A helical minibinder against a PBP-family phospholipid-binding protein

The starting design is a 91-residue minibinder that lays its first and third helices against a phospholipid-binding protein of the PBP family, at a site made almost entirely of loops. All structures and binding changes described here are computational predictions, not experimental observations.

Target sequence: MTGIDLKSSAFHDHETIPRRHAMEGENVSPPLTWSGVPDRAEELALLCEDPDAPSGTFVHWLVTGIDPHTAGLPAGWAAPGSHPHTNGYGQSGWGGPQPPAGDRAHRYFFRLYALPGPVSIPDEATADEAHRVLDRQQLASGTLVGLYQR

Starting binder sequence: RAREERERQIAIIEQGIRNQRGYARQFRGVDPELERQLEQALSDYEAALERARGSSARELRRVERRGMERLLALFDRVQAVAREQAAAARV

Computed backbone of the complex, before any changes:
């Protein structure tokens, strides 16, 4: 069972991410909740990526070192003690959607990983670099997909 | 109250400029003319912020709106070029 149940109170799976969370809006991280973290987990990692970006998969959010006993993050909040990595905009933490106007909606994959211990991921990791570490070491994972279109 | 609102709006704009400058780096080498226009638009946006620092939050939001509209239009154009280049490379 790899089933972490990852949800948001702001949008349902495969539904539109509210403009508030987009770069053109308030650029506030979306609220997330989850369940099903294995008891063995020593930390969680959270990744948000857009594989539909014109220049290749874009990293919107990468956070490591999340306390495995947390059950969510409110909108705009950082997990205490965690490490918010540099995102594709060159800034720490969440950077919201900014897809080209006229594209069909891009898919924003939120992935939560339960890990048996600390991981070593570069601060400015690409999506591929993050996946190589997280996919290999996970105890369980969950995915939530949001859509955004300009 | 007004001072706090102004300072919060300035911080929003400054963060926005940092995000957009970082985003522009993703498109280096795609189109030299659009790259130059993006840099000019970022510089002009910074200059507009500096001229408006003492203005009301409402005026600062106008500066943000104008600066972001120009940047978004340029990003849409450079992304279209990048997409065309990617499509051509697959042939």
């Amino acid at each position: 069972m790899t089933g972490i149940d990852l949800k948001s109170s702001a949008f349902h799976d495969h539904e539109t991410i509210p403009r508030r969370h987009a770069m053109e809006g308030e650029n506030v991280s979306p609220p997330l909740t989850w369940s099903g973290v294995p008891d063995r987990a020593e930390e969680l990692a959270l990744l948000c990526e857009d594989p539909d970006a014109p220049s290749g998969t874009f990293v919107h959010w990468l956070v490591t070192g999340i306390d495995p006993h947390t059950a969510g993050l409110p909108a705009g909040w950082a997990a205490p003690g965690s490490h918010p990595h540099t995102n594709g905009y060159g800034q720490s933490g969440w950077g919201g959607p900014q897809p080209p106007a006229g594209d069909r909606a891009h898919r924003y994959f939120f992935r939560l990983y339960a890990l048996p211990g600390p991981v070593s991921i570069p601060d400015e990791a690409t999506a591929d670099e993050a996946h190589r570490v997280l996919d290999r070491q996970q105890l369980a994972s969950g995915t939530l997909v949001g859509l955004y279109q300009r | 109250r007004a001072r706090e609102e102004r300072e919060r709006q300035i911080a929003i704009i400054e963060q926005g400029i940092r995000n957009q400058r970082g985003y522009a780096r993703q498109f280096r080498g795609v189109d030299p003319e659009l790259e130059r226009q993006l840099e000019q638009a970022l510089s002009d946006y910074e200059a507009a912020l500096e001229r408006a620092r003492g203005s009301s939050a409402r005026e600062l939001r106008r500066v943000e709106r104008r600066g972001m509209e120009r940047l978004l239009a340029l990003f849409d154009r450079v992304q279209a070029v990048a997409r065309e280049q990617a499509a051509a490379a697959r042939v």

On helix 1 of the binder, N19 rests against target M23 and Y89, and Q20 forms a hydrogen bond with target Q98. Binder Y23 lies against target F58 and Y89, while binder Q26 touches F58 and hydrogen-bonds to the backbone of target G88.

On helix 3, binder L72 leans on target Q98 and R150. Binder D76 pairs its charge with R150, and both touches target A101 and hydrogen-bonds to its backbone. Binder Q79 sits against target P54 and P100, and binder R83 touches P54 and forms a salt bridge with target D103. Each trial makes one replacement in the current lead, which is at first this starting design.

The first trial is N19M, on helix 1, and the predicted verdict is improved binding. The asparagine touches target M23 and Y89; methionine keeps both and also reaches target Q91 and G95. Elsewhere, binder M68 settles against target M23, while binder Q79 loses touch with target P54. A longer, flexible, nonpolar side chain plausibly fills this space better than a short amide, which is costly to strip of water. N19M is carried forward.

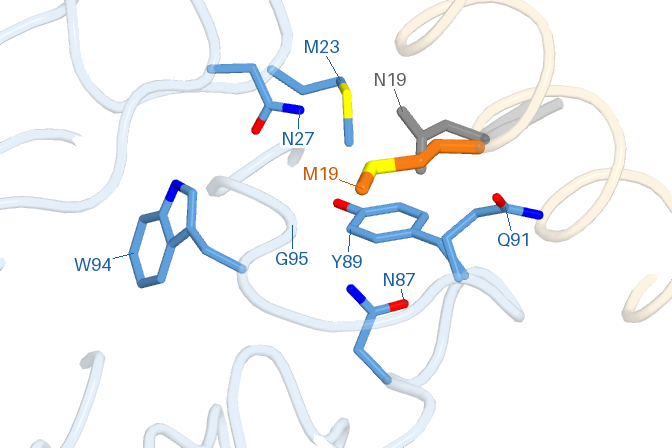
N19M among target M23, Y89, Q91 and G95, with the old side chain in gray, the new one in orange and target residues in blue. Throughout, dashed lines are the polar contacts of just the one model drawn; the text goes by what most predictions agree on, which may be fewer bonds.

The next trial is Q20R, at the neighboring position, and against the current lead it is predicted to lose by a wide margin. Arginine keeps the glutamine's hydrogen bond to target Q98 and adds contact with target M23. Binder M68 comes away from M23, and binder Q79 regains target P54. These exchanges do not by themselves explain so large a loss, though a bulky, charged group may be hard to accommodate here. Q20 stays.

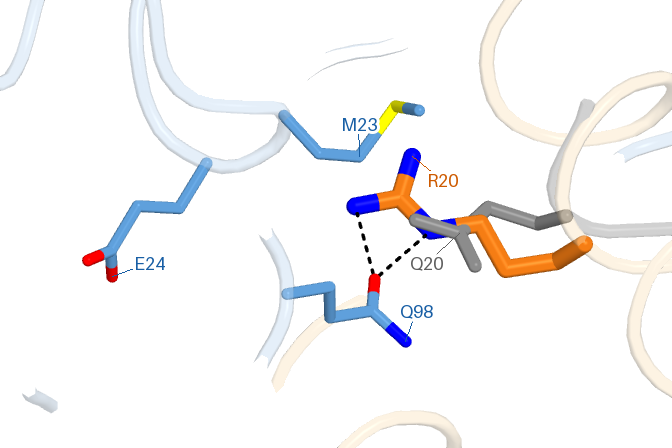
Q20R with target M23, E24 and Q98.

For M68K, on helix 3, the predicted outcome is essentially no change in affinity. Methionine lies against target M23, whereas lysine hydrogen-bonds to the backbone of target E24 and G25, and binder Q20 takes up contact with M23. Backbone carbonyls are natural partners for a lysine, so the new polar bonds may compensate for the nonpolar contact given up. As with any tie, the current lead is kept.

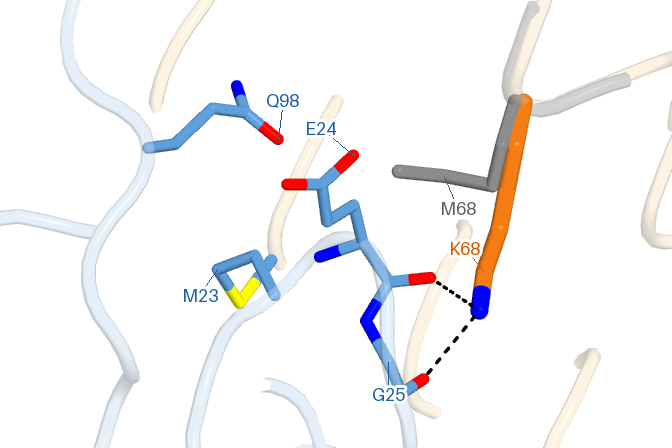
M68K beside target M23, E24 and G25.

With R83Q, farther along helix 3, computed binding comes out weaker than for the current lead. Glutamine still touches target P54 but, being shorter and neutral, lacks the arginine's salt bridge to target D103. That is the visible difference, although one replacement cannot establish it as the cause. R83 is retained.

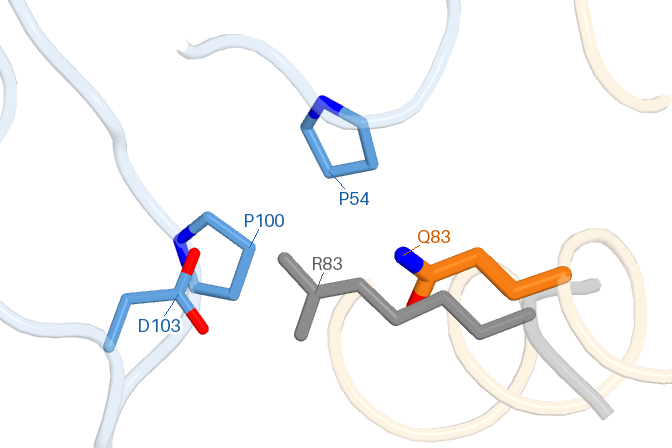
R83Q with target P54, P100 and D103.

The modelled verdict on L72Y, also on helix 3, is greatly reduced binding. Leucine fits against target Q98 and R150, but with tyrosine the complex cannot be placed reliably, so there are no new contacts to interpret. One reasonable inference is that a long, rigid aromatic side chain does not fit the space that leucine occupies. The replacement is dropped.

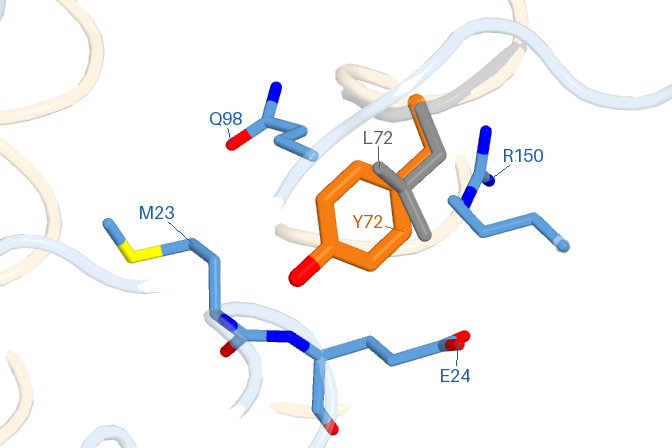
L72Y near target Q98 and R150.

Against the current lead, F75I is expected to lose heavily. Phenylalanine and isoleucine alike only graze target Q98 from this helix 3 position, so the direct contact explains little. The changes appear elsewhere: binder M19 leaves target G95, binder M68 leaves target M23, and binder D76 loses its hydrogen bond to the backbone of target A101. Since both helices are affected, the ring may support the binder's own packing in a way that the smaller, branched isoleucine cannot. F75 stays.

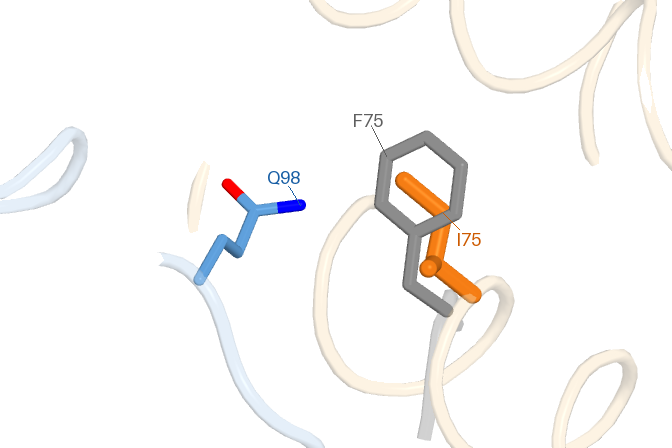
F75I near target Q98.

For E64R, earlier in helix 3, the prediction is a gain of affinity. Glutamate merely brushes target G25, while arginine forms a hydrogen bond to its backbone. Helix 1 also engages this loop, with binder R8 forming a salt bridge to target E26 and binder I12 resting against the same residue. Target G25 lies between two glutamates, E24 and E26, so exchanging a negative charge for a positive one probably relieves repulsion as well as supplying a hydrogen-bond donor. E64R joins N19M in the current lead.

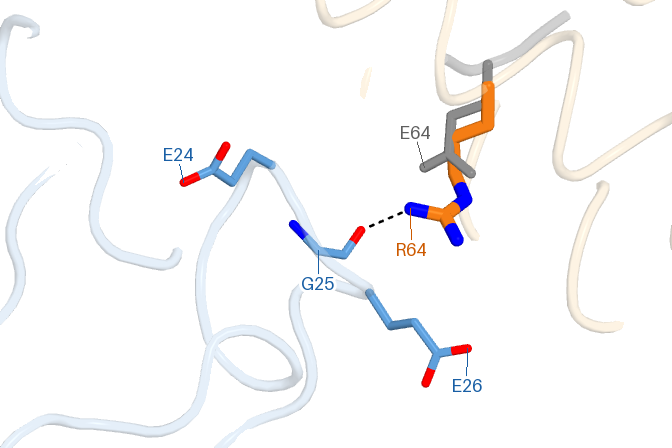
E64R at the loop formed by target E24, G25 and E26.

With Q26M, on helix 1, predicted binding comes out about equal to that of the current lead. The binder's glutamine hydrogen-bonds to the backbone of target G88; methionine cannot do so and lies against target F58 instead. Trading a polar bond for contact with an aromatic ring appears to be an even exchange, and the glutamine is kept.

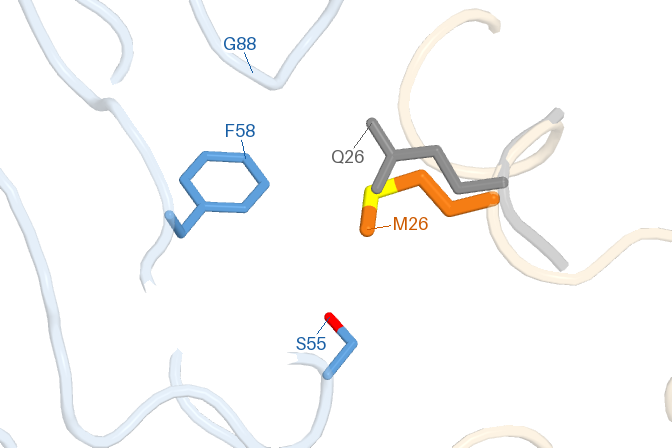
Q26M with target F58 and G88.

The computed verdict on R83L is roughly unchanged binding. Leucine maintains contact with target P54, a suitable partner for a nonpolar side chain, and gives up the salt bridge to target D103. Glutamine gave up the same bridge in an earlier lead and fared worse, so loss of the bridge alone is an inadequate account of that result. The lead keeps R83.

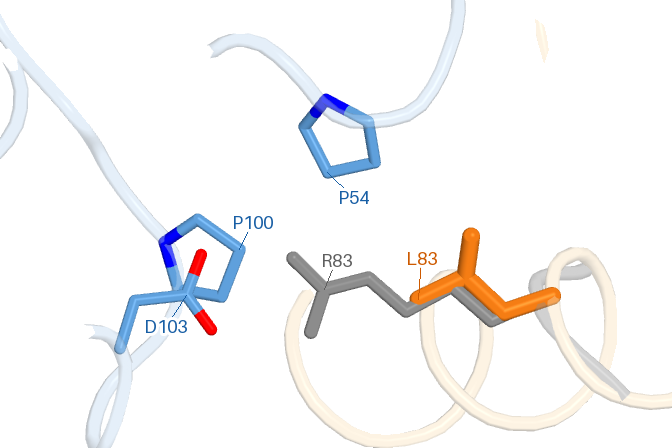
R83L with target P54, P100 and D103.

Against the current lead, R83K likely ties on binding in the model. Lysine preserves the positive charge but holds neither of the arginine's contacts, with target P54 or D103, and finds no lasting partner. In this lead, then, both contacts seem dispensable, and the contacts leave the setback with glutamine unexplained. Arginine again remains.

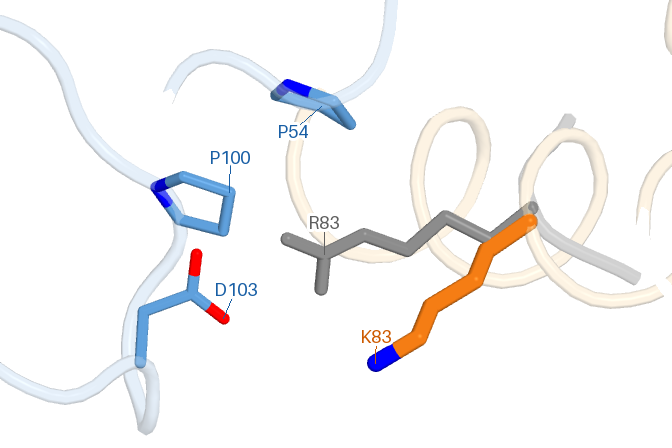
R83K near target P54, P100 and D103.

For I12V, on helix 1, no appreciable change in affinity is predicted. Valine is one carbon smaller than isoleucine and still touches target E26. Binder Q9 gains a hydrogen bond to E26, and binder R64 gains one to the backbone of target E24, without a net benefit. Either branched side chain seems adequate here, and I12 is kept.

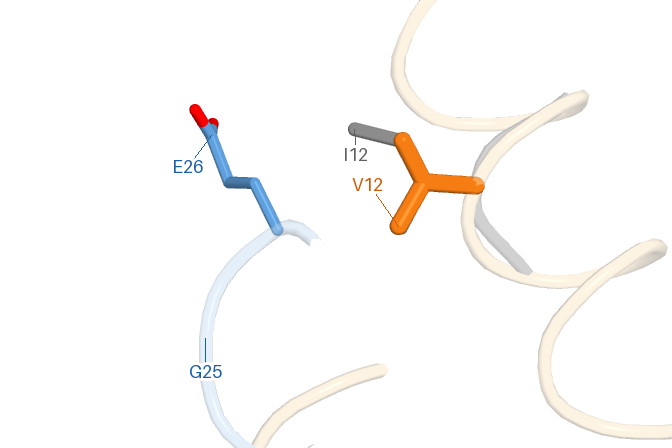
I12V beside target G25 and E26.

With Y23R, on helix 1, modelled binding comes out level with that of the current lead. Arginine lies against target F58 and Y89, as the binder's tyrosine does. In addition, binder Q9 hydrogen-bonds to target E26 and binder L72 touches target E24. Arginine's long chain and flat, charged end can both associate with aromatic rings, which may be why it can stand in for tyrosine. The replacement is not adopted.

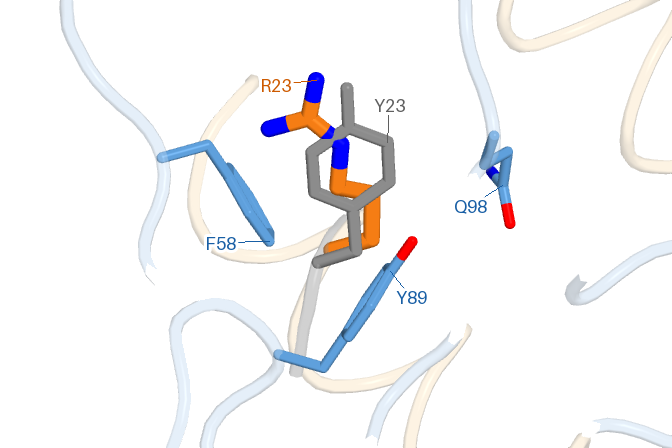
Y23R with target F58 and Y89.

The predicted verdict on Q15A is binding much as before. Glutamine reaches from helix 1 to hydrogen-bond with target N27, while alanine makes no persistent contact. A bond between two amides often gains little over the bonds each could make with water, and alanine suits a helix well, so the tie is chemically reasonable. Q15 remains.

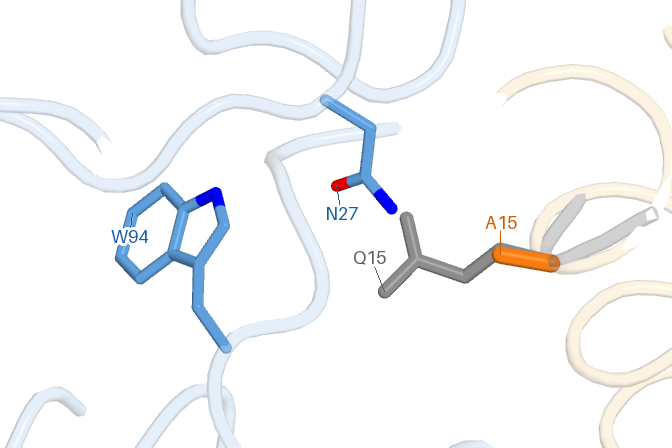
Q15A near target N27 and W94.

Against the current lead, Q79D is expected to tie. In this lead, the glutamine on helix 3 touches both target P54 and P100; the shorter aspartate reaches only P100. The position seems to tolerate both a negative charge and the loss of one proline contact, but the lead is left as it is.

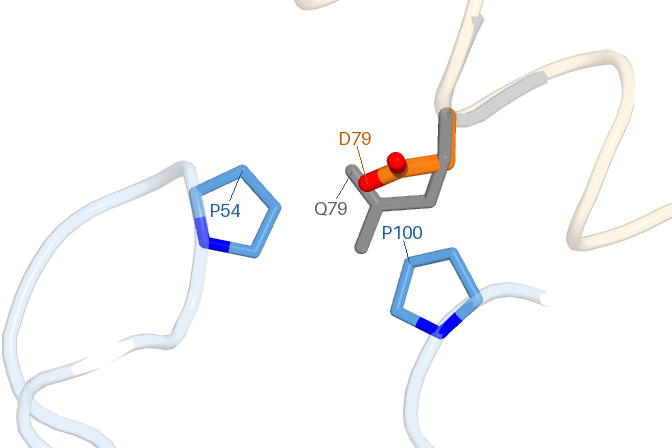
Q79D with target P54 and P100.

For G22W, on helix 1, the computed outcome is little or no change in affinity. Glycine scarcely meets target Y89, whereas tryptophan lies against both Y89 and target G90. Binder Q9 gains a hydrogen bond to target E26, but binder Q26 loses its bond to the backbone of target G88. There is evidently room for a large ring, though its added contact may be offset by the adjustment around it. Glycine stays.

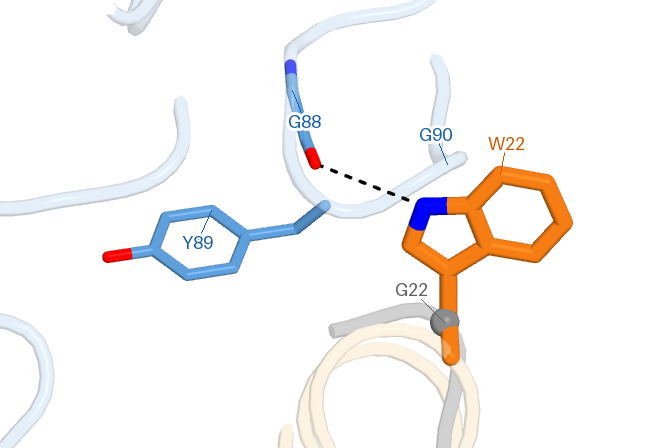
G22W beside target G88, Y89 and G90.

With R8S, near the start of helix 1, predicted binding comes out about the same as for the current lead. Arginine forms a salt bridge with target E26, and the short serine has no stable contact with the target. The bridge appeared together with the gain from E64R, but this result suggests that the gain does not depend on it. R8 is retained.

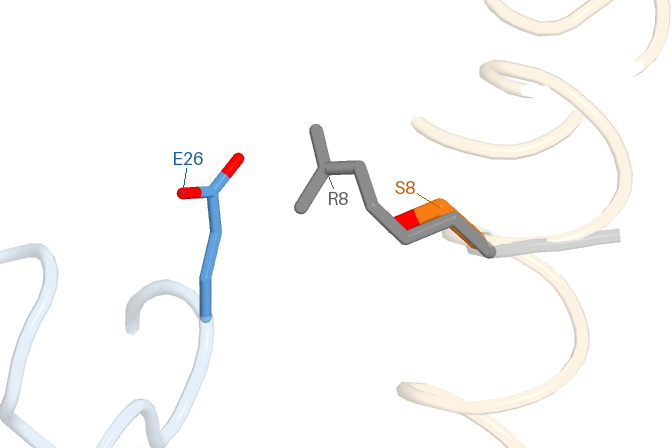
R8S near target E26.

The modelled verdict on R18K is essentially unchanged binding. Arginine on helix 1 both touches target Q91 and hydrogen-bonds to it; lysine keeps the contact without the bond. A long, positively charged side chain appears to serve with or without that hydrogen bond, and the lead keeps arginine.

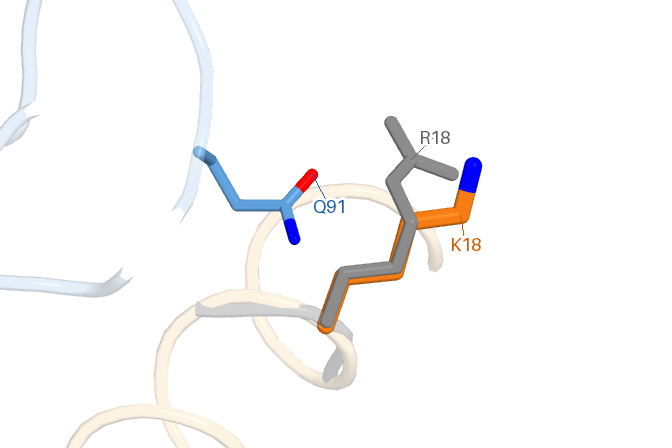
R18K with target Q91.

Against the current lead, R8N is predicted to tie. Like serine, asparagine gives up the salt bridge to target E26 and forms no enduring contact in its place. The agreement between two neutral replacements supports the inference that this ion pair contributes little, perhaps because water competes well for both charges. R8N is not carried forward.

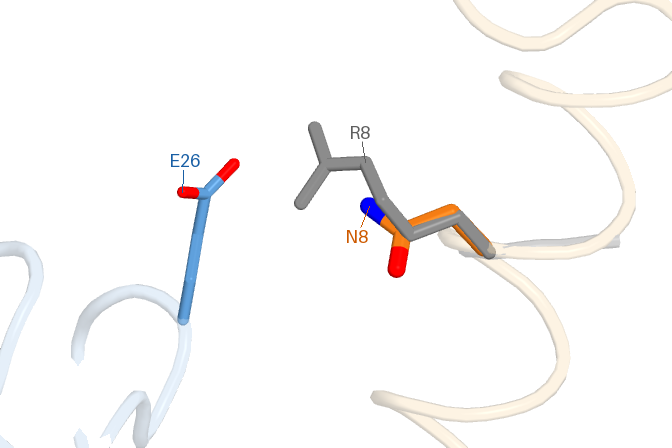
R8N near target E26.

The best design overall carries N19M and E64R, and it is predicted to bind far better than the starting design, with a confidently modelled interface.

Final binder sequence: RAREERERQIAIIEQGIRMQRGYARQFRGVDPELERQLEQALSDYEAALERARGSSARELRRVRRRGMERLLALFDRVQAVAREQAAAARV

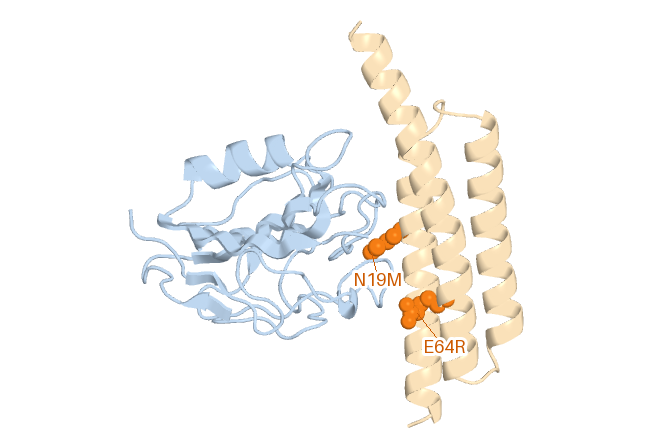
The final complex, with the target in pale blue, the binder in pale orange and the side chains that differ from the start as orange spheres.

Against this target, the predictions favor a flexible, nonpolar side chain such as methionine at binder position 19, filling the space among target M23, Y89, Q91 and G95. At binder position 64 they favor a positively charged hydrogen-bond donor such as arginine over an acid, facing the target loop from E24 to E26. They also favor keeping binder Q20 at target Q98, binder L72 against target Q98 and R150, and binder F75 despite its slight direct contact. Arginine at 20, tyrosine at 72 and isoleucine at 75 are the choices to avoid most, and glutamine at 83 is also disfavored. Binder D76 holds target A101 and R150 in the final model, but its importance is untested.

The predictions allow more freedom elsewhere on the binder. Tyrosine or arginine serves at position 23 against the target's aromatic pair, glutamine or methionine at 26, and methionine or lysine at 68. Positions 8, 12, 15, 18, 22 and 79 tolerate the replacements tried one at a time, as does 83 with leucine or lysine, but none offers a predicted gain. What the predictions favor is a close fit around target M23, Y89 and Q98, together with a charge that complements the acidic loop.